# A helical minibinder against a CheW-like protein

The binder covered a surface of a CheW-like domain-containing protein from Bacillota where strands, short helical segments and loops met. Much of this surface was hydrophobic, with charged and polar side chains around it. The binder, a 73-residue miniprotein, approached it mainly with its second and third helices.

Target sequence: MQSTKQAVFALGDREYGFDIMDVNTIEKVIPILPVANIPKNFKGIIQLRGETIPVYSLRRKFGLPDIPADDNTRYIIAKTQGMLVAYEVDQMKEIVELEQDQMNEFPVILKNLNTSYVKFVSNVGGRLILALDQNNIMAQEEEDRIKSEMGIVRNRMNQEA

Starting binder sequence: NKKDKKMSKEEKKKKYILVQMLFIVIEMAIRLNLKDPKFIKAIEEMIEDLKNKYGSTEDIKALEEFLEKLKNQ

Predicted complex (target, then binder):
């Protein structure tokens, strides 16, 4: 990995990044519609430009308590395992370009202990940014369940043609 | 002795990042109540390696205290 541009965002007191090449768009919050029987890290769905998109809470993934959405809250829309997912974040920061010598991979022994989705950590002017692999955030069980429930939701929303 | 020598700028950066990675991992474990013995042992070994390489500096002592918080919750 020679260099990368990271879309930086905050959850609580810590900063994270997605590779901008993996981000479709970043949206302001819109009402979340509840869905029964979804995994606990999903908050529900949103309707966005004709798409029904499940909302995944990164706060819940990282064990942070829920907070009310505010004017800083954003959805990072990314394609994860063949579907669009809205990752809810506390606040978007800026895009940061990182060079290879700023990309510090986790030691292998730590990657197998619920950190497998952290690609690297960078120190940018005293700021620590955790670069995430958005394709690994969801557990396989979560992915299977949400895909099944999204099929049901979309059928309910479809009426006779 | 080796522990009294100034570290290179690059070695200081490597130490800092590894220390911060351990703080991050322990913090996540505290939030998620992850007390798996293999996980705790791995962290203890990495802290011991840091102590062997850099001595018991203040940041490494802070890591030990933070790990004790996880173990005691």
């Amino acid at each position: 990995m020679q260099s990368t541009k990271q879309a930086v965002f905050a959850l609580g007191d810590r900063e994270y990044g997605f590779d901008i090449m993996d981000v479709n768009t970043i949206e302001k919050v819109i009402p979340i519609l509840p869905v029964a029987n979804i995994p606990k890290n999903f908050k529900g769905i949103i309707q966005l430009r004709g798409e029904t998109i499940p909302v995944y809470s990164l706060r819940r993934k990282f064990g942070l308590p829920d907070i009310p959405a505010d004017d800083n809250t954003r959805y990072i829309i990314a394609k994860t395992q063949g579907m669009l997912v809205a990752y809810e974040v506390d606040q978007m920061k800026e895009i940061v370009e990182l060079e290879q010598d700023q990309m510090n991979e986790f030691p292998v022994i730590l990657k197998n202990l619920n950190t497998s989705y952290v690609k690297f950590v960078s120190n940018v002017g005293g700021r620590l940014i955790l670069a995430l692999d958005q394709n690994n955030i969801m557990a396989q069980e979560e992915e299977d369940r949400i895909k099944s429930e999204m099929g049901i939701v979309r059928n309910r929303m479809n009426q006779e043609a | 002795n080796k522990k009294d020598k100034k570290m290179s700028k690059e070695e200081k950066k490597k130490k800092y990042i590894l220390v911060q990675m351990l703080f991050i991992v322990i913090e996540m474990a505290i939030r998620l109540n992850l007390k798996d013995p293999k996980f705790i042992k791995a962290i203890e070994e990495m802290i011991e390696d840091l102590k062997n390489k850099y001595g018991s500096t203040e940041d490494i002592k802070a890591l030990e205290e933070f790990l004790e918080k996880l173990k005691n919750q």

All structures and outcomes described here were computed, and none was confirmed by experiment. Each design introduced one mutation into the parent sequence, meaning the best binder found up to that point, and was compared with that parent.

## Helix 2 and the target surface around R14 and F62

The first design changed M to I at binder position 28, in helix 2, and was predicted to be neutral. M28 had rested against the target's F62 and Y117, whereas the shorter, branched isoleucine reached only F62. A hydrophobic contact with F62 was apparently sufficient here, and the parent sequence was kept.

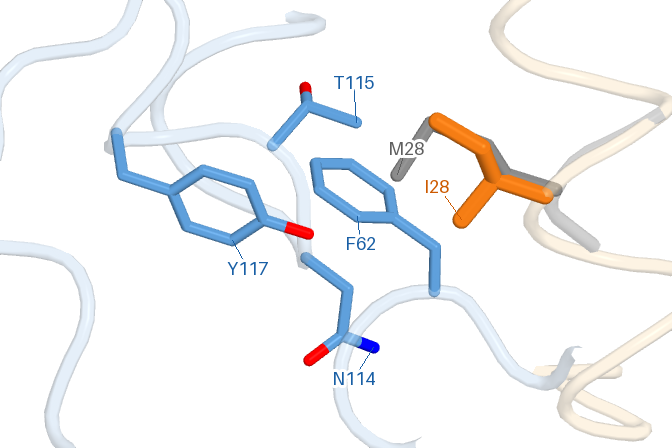
M to I at position 28, with the old side chain in gray, the new one in orange and target residues F62, N114, T115 and Y117 in blue. Here and below, any dashes link polar atoms that lie close in one sampled model; only those that persist from model to model count as bonds in the text.

Mutation of E to Y at position 27 produced a large predicted loss. The glutamate had formed a salt bridge with R14, on a strand of the target. No reliable binding mode emerged for the tyrosine design, so its contacts could not be assessed, but removal of the charge that complemented R14 was a plausible cause.

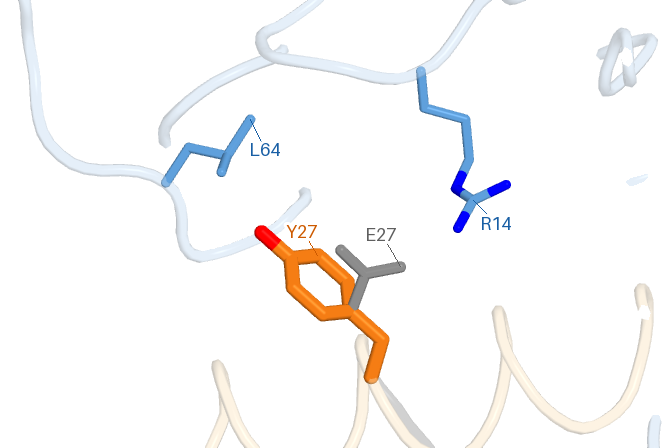
E to Y at position 27, overlaid on the earlier design's pose, with target residues R14 and L64.

With I to V at position 24, the design ranked lower. Both side chains lay against the target's R14 and L130, so the identity of the partners did not explain the difference. Valine is one carbon smaller and may have filled the space between helix 2 and the target's strands less completely.

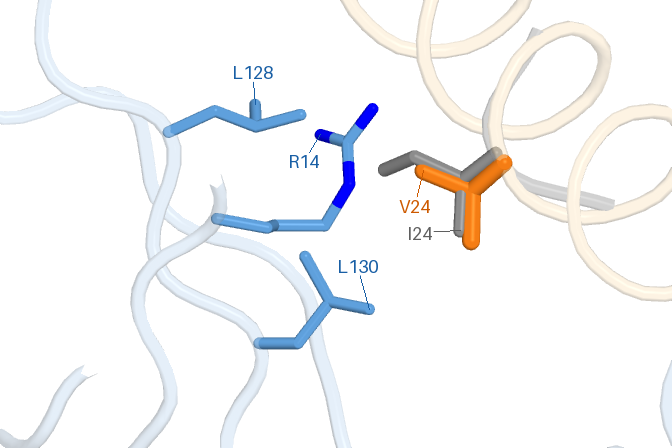
I to V at position 24, beside target residues R14, L128 and L130.

Changing L to Y at position 32 was predicted to be strongly deleterious. Near the end of helix 2, the leucine had fitted against the target's F62 and G63. The mutant could not be placed on the target with confidence, which left the cause uncertain, although a rigid aromatic ring may have been too bulky for the site.

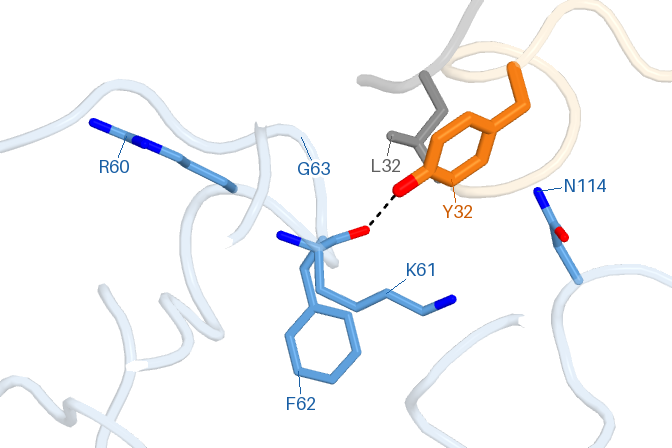
L to Y at position 32, with target residues R60, K61, F62, G63 and N114.

The modelled interface also deteriorated with L to D at position 32. Aspartate made no persistent contact with the target, and its neighbours were affected too. Binder M28 exchanged F62 for T115, R31 lost the target's L64, and L34 lost N114. A short, charged side chain is a poor partner for a phenyl ring, and the wider changes suggested that leucine had helped to seat this end of the helix.

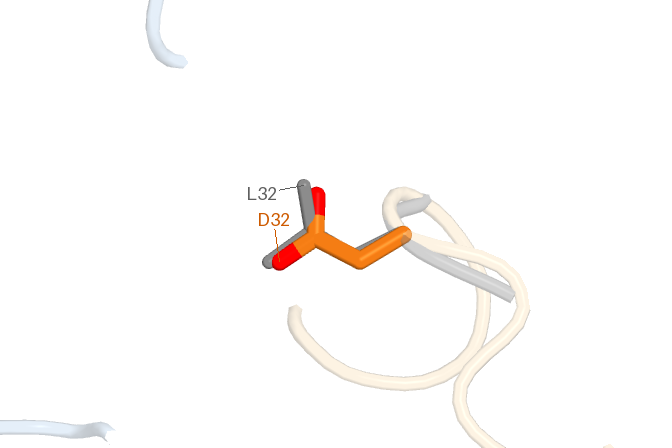
L to D at position 32, with the old binder overlaid on the new pose and no target residue near enough to be drawn.

The design carrying E to W at position 27 ranked below the parent sequence. Tryptophan lay against the target's R14 but could not reproduce the salt bridge. Binder I24 also lost R14, and R31 and L32 lost G63, while new contacts from M28 to T115 and from F39 to N112 did not compensate. Although aromatic rings can interact favorably with arginine, both substitutions at this position pointed to a preference for the acidic partner.

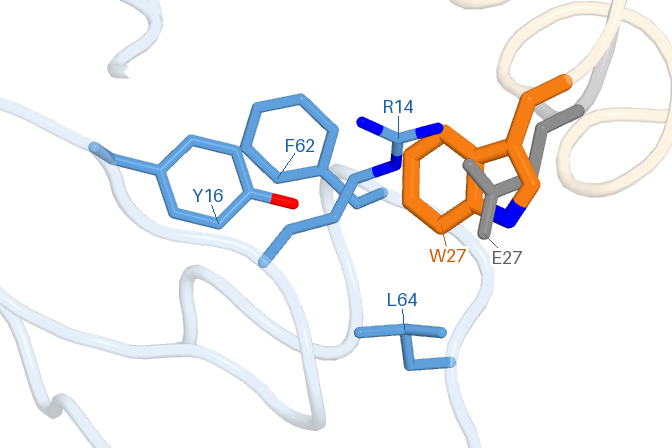
E to W at position 27, among target residues R14, Y16, F62 and L64.

A large predicted loss followed Y to M at binder position 16. This helix 2 tyrosine had only grazed the target's N123 and L128, and methionine kept a marginal contact with N123. Such weak contacts did not account for the size of the effect. The ring may have supported the binder's own structure, but this remained conjecture.

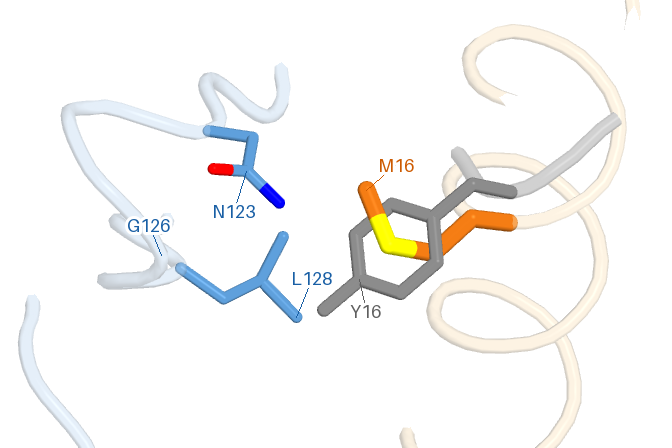
Y to M at binder position 16, near target residues N123, G126 and L128.

## The binder loop and the adjoining face of helix 2

Mutation of L to D at position 34, in the loop between helices 2 and 3, gave a predicted gain. Leucine had simply leaned on the target's N114, whereas aspartate formed a hydrogen bond with it. Further contacts appeared along helix 2, from I24 to V121, V25 to T115 and L32 to N114, although binder F39 lost L113. A hydrogen-bond acceptor probably suited this polar target loop better than a hydrocarbon side chain did. The D34 design became the parent sequence.

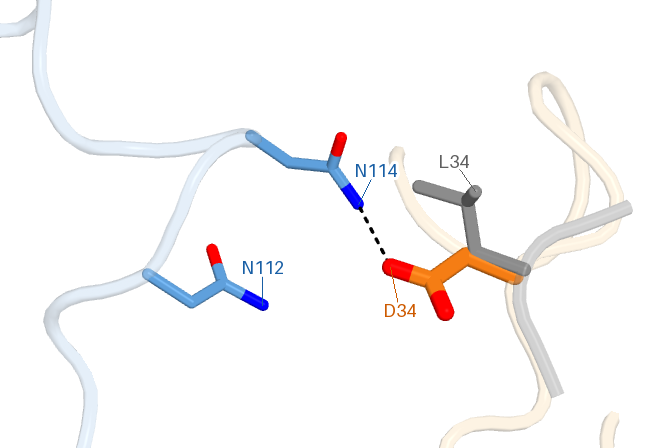
L to D at position 34, with target residues N112 and N114.

In this background, I to N at position 24 ranked far lower. Isoleucine had contacted the target's R14, V121 and L130. Asparagine stayed against R14 and formed a hydrogen bond with it, but lost both aliphatic partners. Nearby, binder I17 gained V121 and M21 exchanged N104 for P107. The new hydrogen bond appeared insufficient to offset the cost of placing an amide in a largely hydrophobic site.

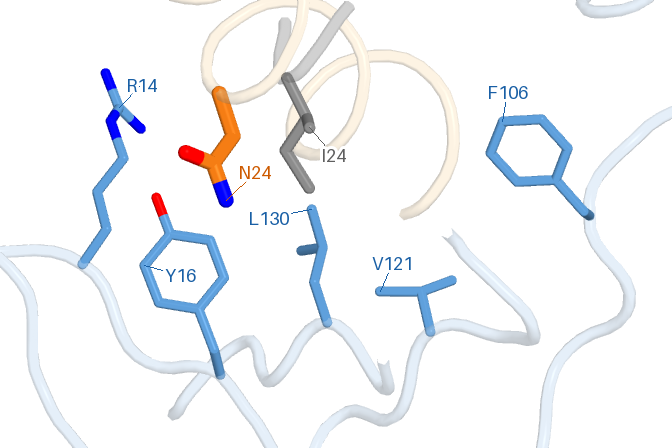
I to N at position 24, with target residues R14, Y16, F106, V121 and L130.

The ranking was essentially unchanged by V to A at position 25. Valine had contacted the target's F106, L110 and T115, while alanine only brushed F106 and L110, and binder M21 gained P107. The lost packing may have contributed little, or it may have been balanced by the new contact and by alanine's high helix propensity. The parent sequence retained valine.

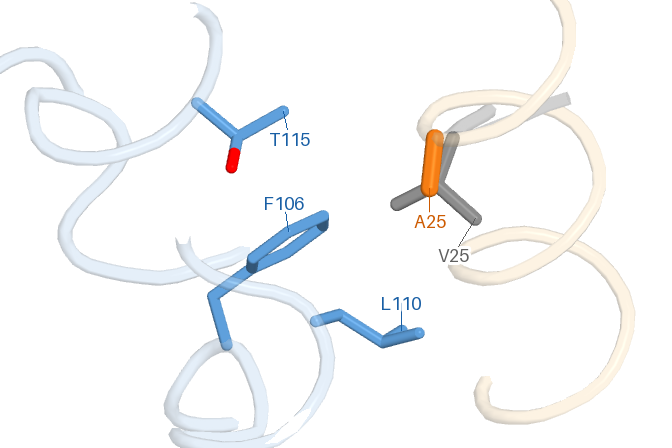
V to A at position 25, facing target residues F106, L110 and T115.

L to T at position 32 was predicted to be deleterious. In the parent sequence, leucine reached the target's F62, G63 and N114, but threonine came only into faint contact with K61 and G63. Taken with the tyrosine and aspartate designs, this suggested that the site favored a nonpolar side chain of about leucine's size.

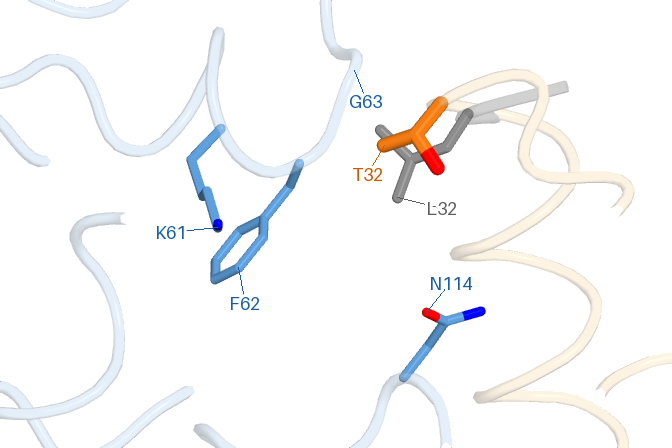
L to T at position 32, with target residues K61, F62, G63 and N114.

When D was changed to Y at position 34, the modelled interface deteriorated. The hydrogen bond to the target's N114 disappeared and the ring settled against N112 instead, while binder F39 lost L110. Both leucine and tyrosine had thus ranked below aspartate, consistent with a short polar contact being more useful than bulk in this loop.

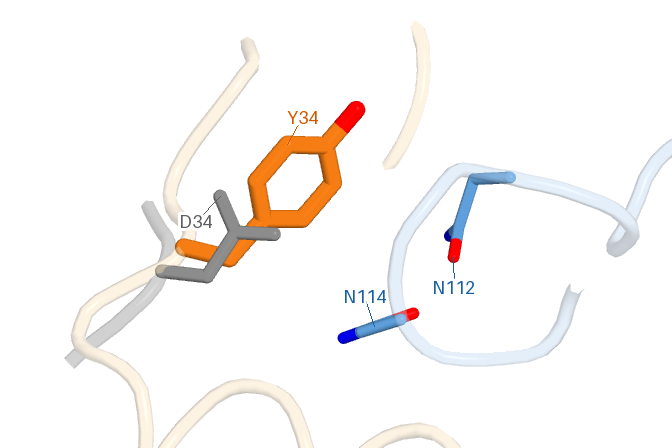
D to Y at position 34, beside target residues N112 and N114.

I to V at position 24, now introduced alongside D34, caused a large predicted loss. Whereas isoleucine had bridged the target's R14, V121 and L130, the valine design yielded no dependable arrangement of the complex. The direction agreed with the earlier valine design, but the greater severity could not be traced to particular contacts.

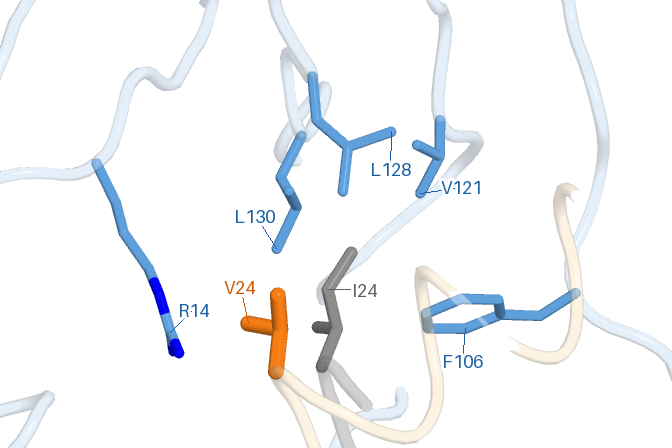
I to V at position 24 in the D34 background, with target residues R14, F106, V121, L128 and L130.

## Helix 3 and the target's L110

The design with I to M at position 43, in helix 3, ranked lower. Isoleucine had lain at the limit of contact with the target's L110, and the longer methionine packed directly against it. However, binder F39 shifted from L110 to L113, I24 lost V121, and L32 lost N114. The methionine may have gained its contact by displacing its neighbours, at a net cost to the fit.

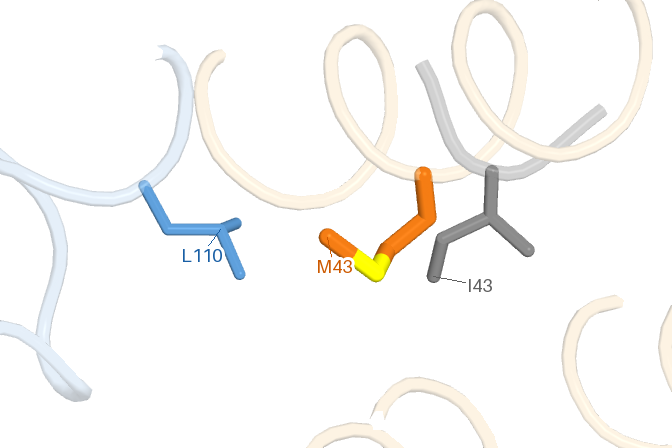
I to M at position 43, next to target residue L110.

## Helix 2 against the G63 loop and the target strands

Mutation of R to L at position 31 was predicted to be beneficial. In the starting design, this helix 2 arginine had formed a hydrogen bond with the backbone of the target's F62, but in the D34 parent it merely rested on L64. Leucine contacted both G63 and L64, although binder V25 lost T115. With the hydrogen bond already absent, a compact nonpolar side chain probably matched this loop better than a long, charged one. The mutation was carried forward in the new parent sequence.

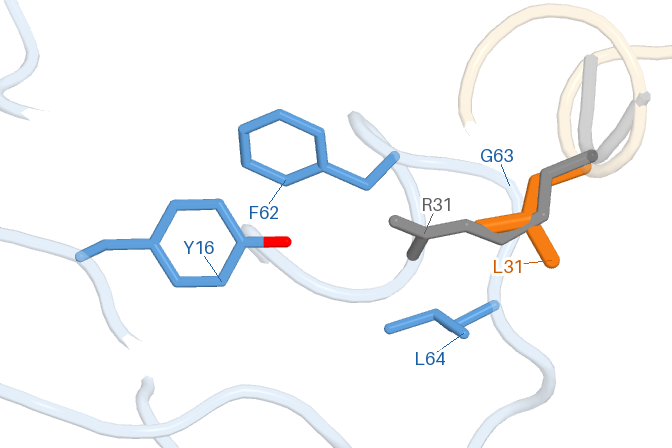
R to L at position 31, with target residues Y16, F62, G63 and L64.

With both L31 and D34 present, I to V at position 24 gave a predicted loss. Valine kept the target's R14 and L130 but did not reach V121, which isoleucine had contacted. Valine had ranked below isoleucine in every background tested, supporting the inference that the extra carbon helped to fill this site.

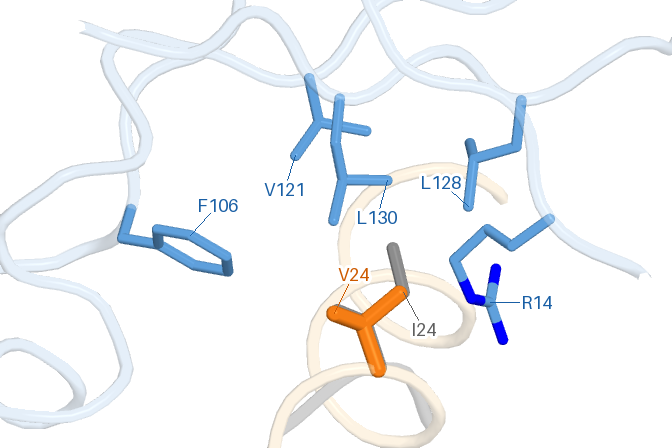
I to V at position 24 in the L31 and D34 background, with target residues R14, F106, V121, L128 and L130.

## The resulting interface

The best design combined L to D at position 34 with R to L at position 31. It ranked far higher than the starting design, and its interface was predicted with confidence.

Final binder sequence: NKKDKKMSKEEKKKKYILVQMLFIVIEMAILLNDKDPKFIKAIEEMIEDLKNKYGSTEDIKALEEFLEKLKNQ

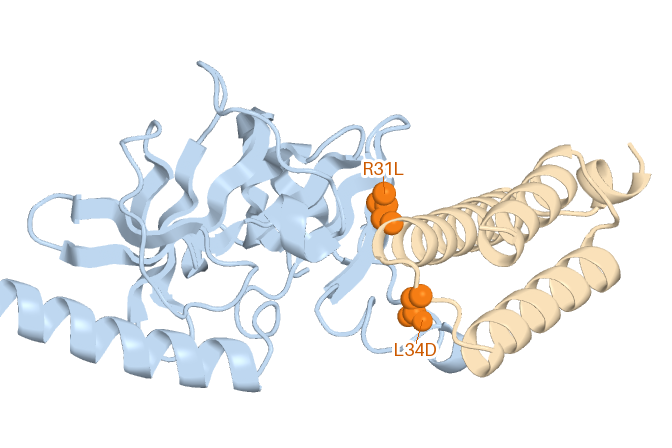
The final complex, with the target in pale blue, the binder in pale orange and the side chains that differ from the start as orange spheres.

The predictions favored a hydrophobic face on helix 2, flanked by specific polar contacts. On the binder, they favored isoleucine at position 24 against the target's R14, V121 and L130, leucine at 31 against G63 and L64, and leucine at 32 against F62 and N114. The preferred polar partners were both acidic, with glutamate at 27 pairing with R14 and aspartate at 34 hydrogen bonding to N114. Tyrosine was favored over methionine at binder position 16, despite its marginal contact.

Binder positions 25 and 28 tolerated the smaller or shorter nonpolar residues tried. Binder M21, against the target's F106 and V121, and A42 and M46, against I109, extended the modelled hydrophobic interface, but their preferences were not tested. The predictions argued against a smaller or polar residue at position 24, aromatic residues at 27, 32 and 34, short polar residues at 32, and a longer side chain such as methionine at 43.